Substitutions in a nanobody designed against the chromosome partition protein Smc

The target is the chromosome partition protein Smc from Candidatus Dojkabacteria, and the sequence used may represent just one domain. The site is a helical surface formed by two stretches that lie apart in sequence, with charged, polar and hydrophobic side chains. All structures and effects on binding described here come from computational prediction, and none has been measured in a laboratory.

Target sequence: MAGAPQIGQLKSEISSAEKQKGAVSNQRSELQKGISQMQDAISSIGSNITRLRSQLSGQIPPEARKQITDQLSKLNNQRKTLQLRLAKAREQLGQTSEAIKGISAGIAARKSALTRLTGQLTRMPMYNREMGTKKG

Starting nanobody: QVQLQESGGGLVQPGGSLRLSCAASGLTHSRYLPSWYRQAPGKERELVATTIGSGTVSQYADSVKGRFTISRDNAKNTVSLQMNSLKPEDTAVYYCNLLYPSRGVVEEYWGQGTQVTVSS

Predicted structure:
Amino acid sequence: MAGAPQIGQLKSEISSAEKQKGAVSNQRSELQKGISQMQDAISSIGSNITRLRSQLSGQIPPEARKQITDQLSKLNNQRKTLQLRLAKAREQLGQTSEAIKGISAGIAARKSALTRLTGQLTRMPMYNREMGTKKG
Amino acid sequence: QVQLQESGGGLVQPGGSLRLSCAASGLTHSRYLPSWYRQAPGKERELVATTIGSGTVSQYADSVKGRFTISRDNAKNTVSLQMNSLKPEDTAVYYCNLLYPSRGVVEEYWGQGTQVTVSS
Repeated sequence: MAGAPQIGQLKSEISSAEKQKGAVSNQRSELQKGISQMQDAISSIGSNITRLRSQLSGQIPPEARKQITDQLSKLNNQRKTLQLRLAKAREQLGQTSEAIKGISAGIAARKSALTRLTGQLTRMPMYNREMGTKKG
Repeated sequence: QVQLQESGGGLVQPGGSLRLSCAASGLTHSRYLPSWYRQAPGKERELVATTIGSGTVSQYADSVKGRFTISRDNAKNTVSLQMNSLKPEDTAVYYCNLLYPSRGVVEEYWGQGTQVTVSS
């Protein structure tokens, strides 16, 4: 009996996998944007830290010195948190790239199977689909 | 004048659910980096969840992964935290946090906090 149900199933699986690949690709694009945003924020915080540290090298009132050191502590904590988020986002980016690779391989395998099954059905004599005769 | 207003906290039994919301006002753009933090009595404030880009990619603390879901609505500038399968260990004050880029600097804003209590 012909592989028509198998062909329909393969087509459905390919369609589903293509949609999944698109969704993971969107996630990868969003990760790239988020990584850029975090890199910009880390750079901005770093510039502020440098500016504030230069103010401490001058002669300043004790109260102003405390305000600057308190602000430096806050900025260092913000930067540390962003660096951890960035590292996690880079890990997630690698995972999406590996997922896309796997999904693409699965699509290619299913397309090859679909081509093979379709070719087998095309070469069958008409009555052979009724399980009557063989090649010849 | 960015302001953050949290809501949705309360008392819930173990295994229950709560949805926290954070409404941000005074924004001129949506390129902020939102997060939820929590602080239990006598403990340091910890990062719970954050989302990246337009909200389709998220990061979670290991202790809440699979139970909590962060989401954001950029049109309304709201950030939400759906908390399912709550445990007594989740009892804390929950804070909304935004890192908001503005004219070459990144400003940090915190909400007032909302209490979540998980107790039988």

Residues are numbered sequentially along each chain, without an antibody numbering scheme. Every substitution is in the nanobody, and each mutant is compared with its parent, the best design up to that point.

The first mutant carries Leu33→Arg in CDR1, where the leucine packs against target Gln37. Predicted binding is greatly reduced, and the model finds no reliable arrangement of the complex. A positive charge may be poorly accommodated close to the target's hydrophobic Met38 and Leu82 and its positive Arg85.

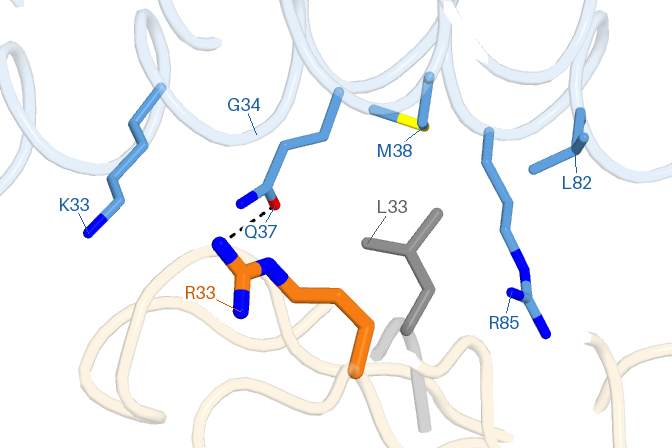
Leu33→Arg near target Gln37, Met38, Leu82 and Arg85, with the old side chain in gray, the new one in orange and target residues in blue. These views use one predicted model apiece and draw its polar contacts as dashes; some don't hold up in repeat predictions, and the text doesn't count them.

Gly104→Arg replaces a CDR3 glycine that makes a backbone hydrogen bond with target Ser44. Predicted affinity rises. The arginine keeps that bond and adds a backbone hydrogen bond with target Asn48. Since both involve the main chain, the benefit may come from how the loop is held more than from the charge. This mutant becomes the parent.

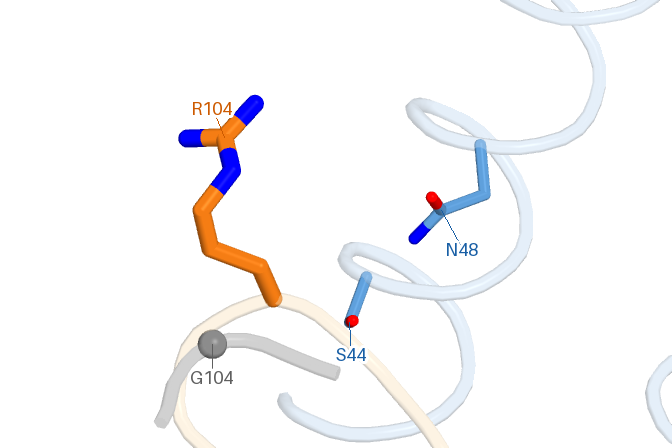
Gly104→Arg with target Ser44 and Asn48.

Leu33→Ile is paired with Ser58→Ile in CDR2. The leucine rests on target Gln37, and the serine makes a backbone hydrogen bond with target Gln92. The pair is predicted to destabilize the complex severely, leaving no dependable binding mode. Isoleucine branches close to the backbone and could fit badly at either position, but the two effects cannot be separated.

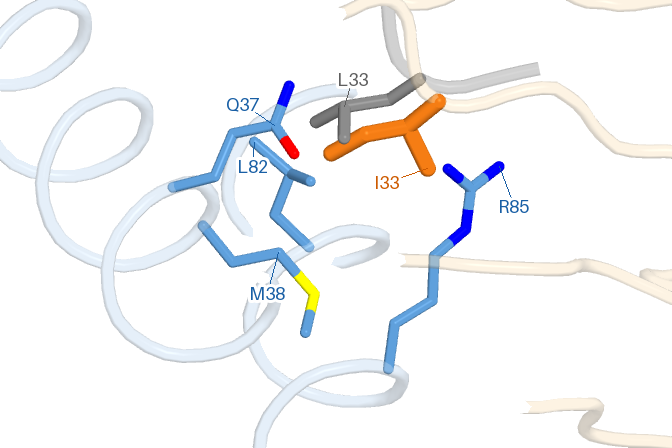
Leu33→Ile with target Gln37, Met38, Leu82 and Arg85.

Gly53→Leu adds a side chain to CDR2 where the glycine only grazes target Glu30, Gly34 and Gln37. This mutant is predicted to bind much more weakly. The leucine packs on target Glu30 and Lys33, and nanobody Thr56 gains a hydrogen bond to that glutamate. However, nanobody Leu33 leaves target Gln37, and nanobody Leu47 and Thr50 no longer pack on target Arg85. The added bulk probably displaces the nanobody, so that local gains cost contacts elsewhere.

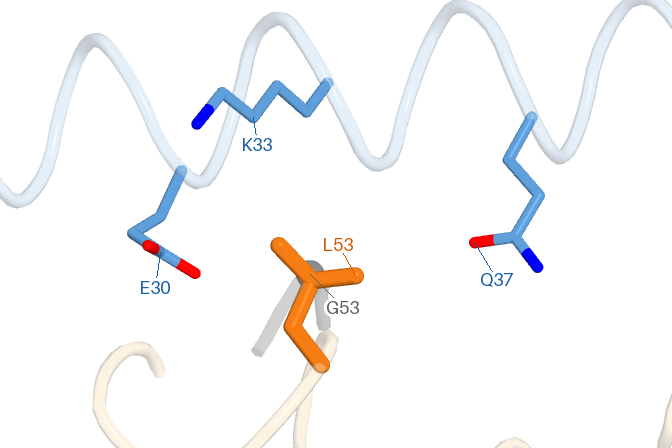
Gly53→Leu with target Glu30, Lys33 and Gln37.

Gly53→Tyr alters the same lightly contacting glycine, together with Val106→Ala in CDR3, where the valine packs on target Ala41 and Ile45. Predicted affinity falls steeply, and the nanobody cannot be placed with confidence. Crowding by the ring would agree with the leucine result, although shortening the valine may also remove useful packing.

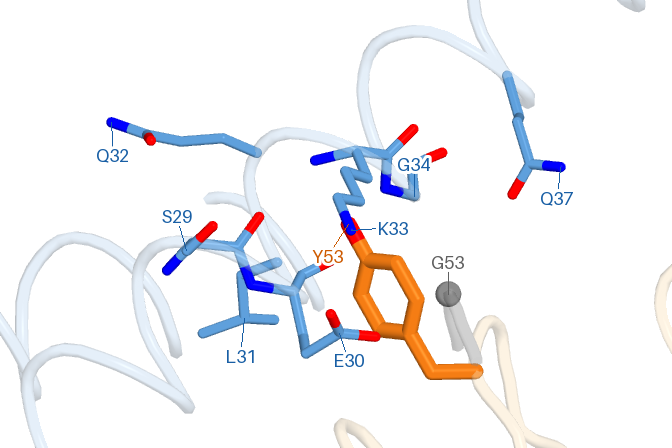
Gly53→Tyr laid onto the parent's pose, with target residues including Glu30, Lys33, Gly34 and Gln37.

Val57→Thr and Gln59→Tyr are combined in CDR2. The valine packs on target Gln27 and Leu31, while the glutamine hydrogen-bonds to the backbone of target Arg85 and to Gln92, and lies against Lys88. Predicted binding is sharply reduced, with no trustworthy model of the complex. Either a hydroxyl in a hydrophobic contact or a ring in place of the amide could be responsible.

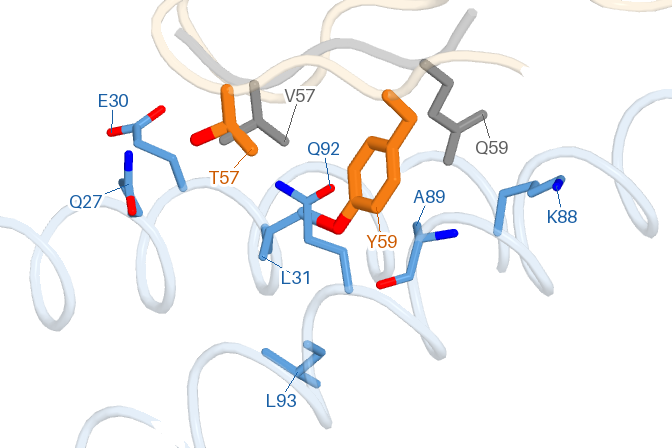
Val57→Thr and Gln59→Tyr with target Gln27, Leu31, Lys88 and Gln92.

Gln59→Ser changes that glutamine alone, at its contacts with target Arg85, Lys88 and Gln92. The substitution is predicted to destabilize the complex strongly, and no convincing docked structure emerges. Serine is polar but probably too short to span these partners. Together with the tyrosine mutant, this suggests a need for both the reach and the amide of glutamine.

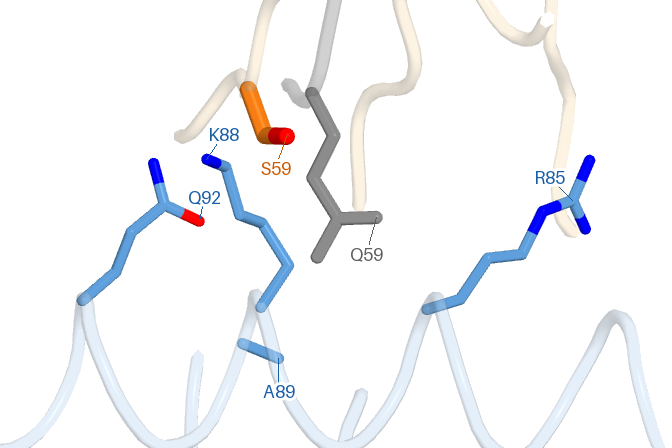
Gln59→Ser with target Arg85, Lys88, Ala89 and Gln92.

Ile52→Glu replaces a CDR2 side chain that packs on target Leu31. Predicted affinity drops far below that of the parent, and the binding mode becomes uncertain. Burying a carboxylate against leucine, near the target's own acidic Glu30, is likely to be costly.

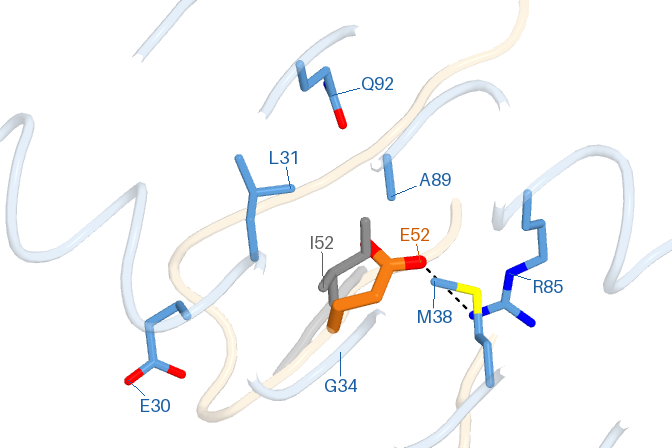
Ile52→Glu with target Glu30, Leu31, Gly34 and Met38.

Ser30→Asn in CDR1 accompanies Thr56→Arg in CDR2. The serine has no persistent contact with the target, and the threonine just brushes target Glu30. Predicted binding is improved. The asparagine also makes no lasting contact, whereas the arginine packs on target Glu30 and forms a backbone hydrogen bond with it. Nanobody Leu47 loses its packing on target Arg85. A long, positive side chain plausibly suits the glutamate, but neither substitution is tested alone. Both pass into the new parent.

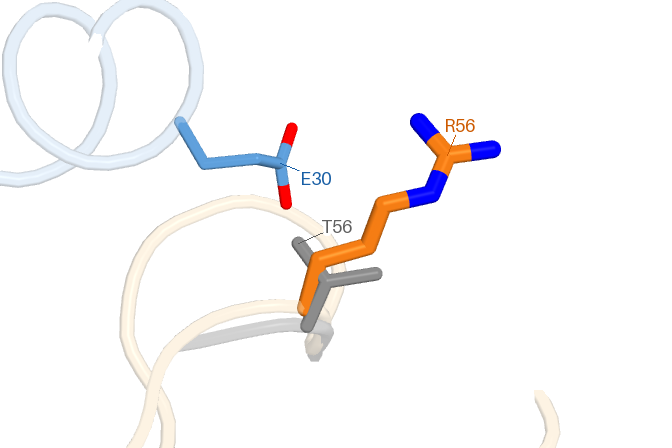
Thr56→Arg with target Glu30.

Leu99→Met alters a CDR3 residue that packs on target Leu82. The mutant is predicted to bind more weakly. Methionine keeps this contact, but nanobody Arg56 and Arg104 lose their backbone hydrogen bonds with target Glu30 and Asn48, respectively, and nanobody Val106 leaves target Ala41. The longer, more flexible side chain may shift how the whole nanobody sits.

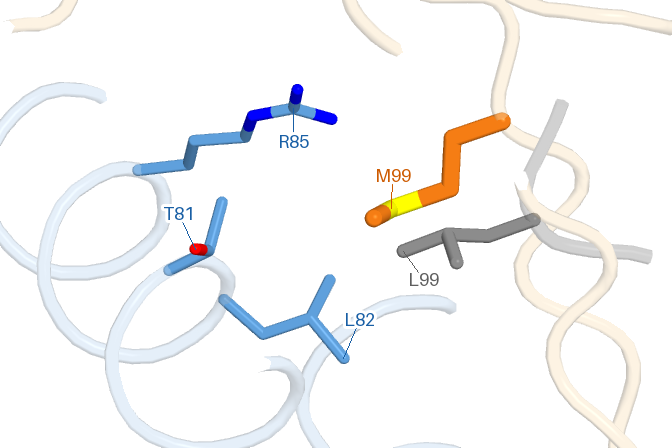
Leu99→Met with target Thr81, Leu82 and Arg85.

Ser58→Ala removes the hydroxyl from the residue that makes a backbone hydrogen bond with target Gln92. Predicted binding is essentially unchanged. The bond persists, and nanobody Leu47 and Gln59 gain packing on target Arg85 without evident benefit. The hydroxyl therefore seems dispensable, though larger side chains need not be tolerated. The parent keeps its serine.

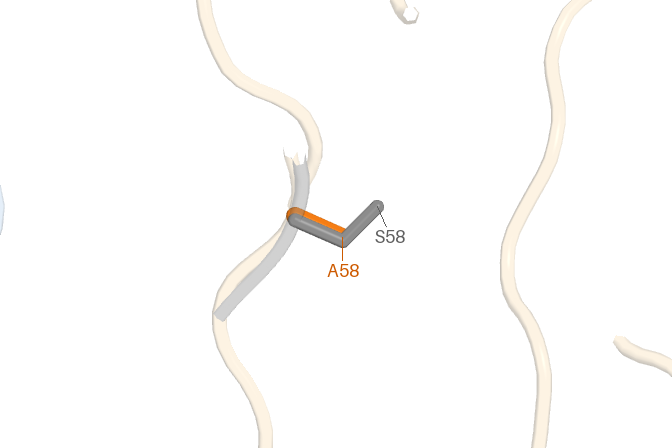
Ser58→Ala, with no target residue close enough to be drawn.

Arg104→Gly restores the starting residue where arginine makes backbone hydrogen bonds with target Ser44 and Asn48. Predicted affinity falls. The Asn48 bond disappears, and new packing of nanobody Leu47 on target Arg85 and nanobody Ile52 on target Gly34 does not compensate. Arginine is thus favored over glycine in both backgrounds and is retained.

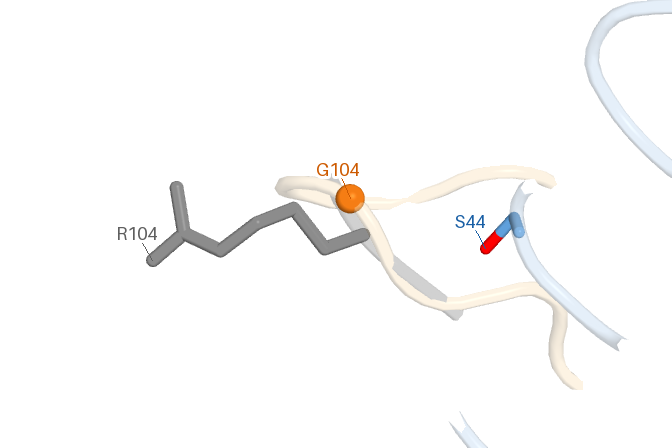
Arg104→Gly with target Ser44.

Val105→Ile and Val106→Met enlarge adjacent CDR3 residues. The former valine skims target Ser44 and Asn48, and the latter packs on target Ala41 and Ile45. Predicted binding is heavily reduced. The isoleucine only grazes target Ser44, and the methionine keeps Ala41 and gains a backbone hydrogen bond with Ser44 but loses Ile45. In CDR2, Ile52 moves from target Leu31 to Gly34, Val57 leaves target Gln27, and Arg56 loses its bond with target Glu30. Nanobody Leu47 regains target Arg85. Extra bulk at one or both positions may tilt the nanobody.

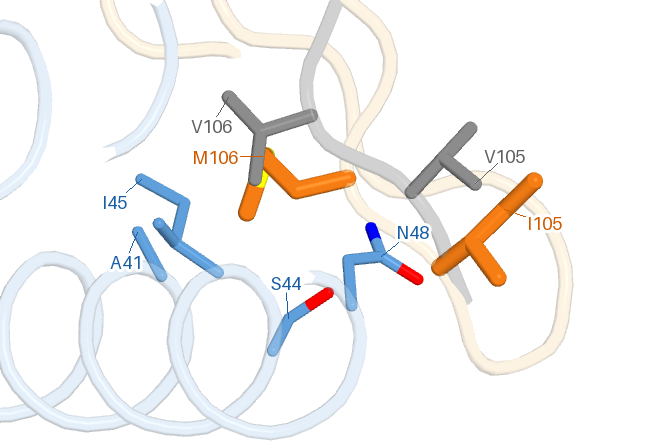
Val105→Ile and Val106→Met with target Ala41, Ser44, Ile45 and Asn48.

Gly53→Ser is combined with Val105→Thr. The glycine lightly touches target Glu30, Lys33, Gly34 and Gln37, and the valine lightly touches target Ser44 and Asn48. This mutant is predicted to bind far more weakly. The serine only brushes target Gln37, and the threonine has no stable contact. Nanobody Asn97 and Leu99 engage target Arg85, and nanobody Arg103 bonds with target Ser44, but nanobody Arg56 releases target Glu30 and nanobody Gln59 loses its bond to the target Arg85 backbone. Even a small side chain at position 53 may disturb CDR2, although the threonine could contribute.

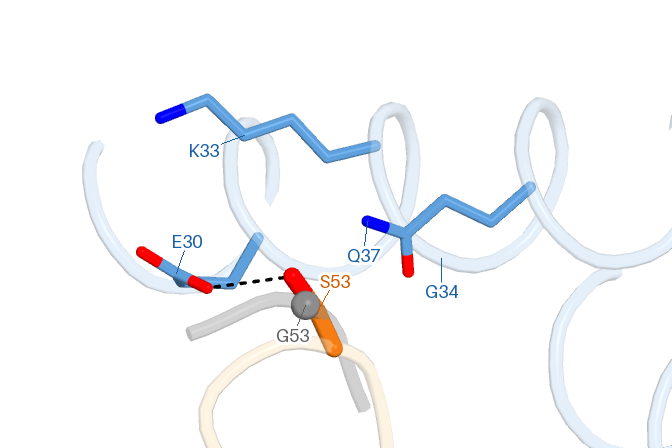
Gly53→Ser with target Glu30, Lys33, Gly34 and Gln37.

Leu33→Phe returns to the CDR1 leucine that packs on target Gln37. The substitution is predicted to stabilize the complex. The ring keeps that contact and extends to target Met38, Ala41 and Leu82, while nanobody Thr50 gains a hydrogen bond to target Arg85. A flat, uncharged ring appears to fill a hydrophobic space between the helical stretches that leucine leaves partly empty and that arginine, and perhaps isoleucine, suits poorly. The substitution is kept.

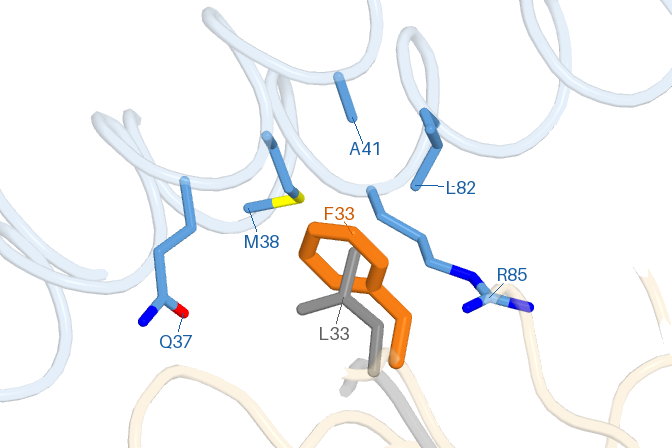
Leu33→Phe with target Gln37, Met38, Ala41, Leu82 and Arg85.

This mutant is the best design overall and carries Ser30→Asn, Leu33→Phe, Thr56→Arg and Gly104→Arg. Its interface is modelled with confidence, and it is predicted to bind much more tightly than the starting nanobody.

Final nanobody: QVQLQESGGGLVQPGGSLRLSCAASGLTHNRYFPSWYRQAPGKERELVATTIGSGRVSQYADSVKGRFTISRDNAKNTVSLQMNSLKPEDTAVYYCNLLYPSRRVVEEYWGQGTQVTVSS

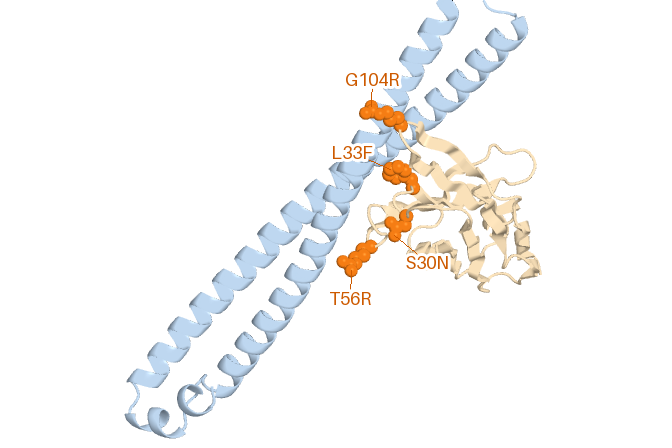
The final complex, with the target in pale blue, the nanobody in pale orange and the side chains that differ from the start as orange spheres.

For this target, the predictions favor a hydrophobic center with Phe33 of the nanobody against target Met38, Ala41 and Leu82. Around it they favor aliphatic nanobody residues: Ile52 and Val57 on target Leu31, Leu99 on target Leu82, and Val106 on target Ala41 and Ile45. The evidence for the valines comes only from paired substitutions.

The favored polar contacts are nanobody Gln59 reaching target Arg85, Lys88 and Gln92, and nanobody Arg104 beside target Ser44 and Asn48. Nanobody Arg56 on target Glu30 is also favored, though tested only alongside Asn30 in CDR1. In the final model, nanobody Ser35, Tyr37 and Thr50 hydrogen-bond to target Arg85 and nanobody Ser54 to target Glu30, but these positions are not varied. Nanobody position 58 accepts serine or alanine.

The predictions disfavor arginine at nanobody position 33, glutamate at 52, shortening Gln59 and methionine at 99. They also argue against replacing Gly53 or enlarging positions 105 and 106 together, since a new local contact appears to be worth little when it unseats the rest of the interface.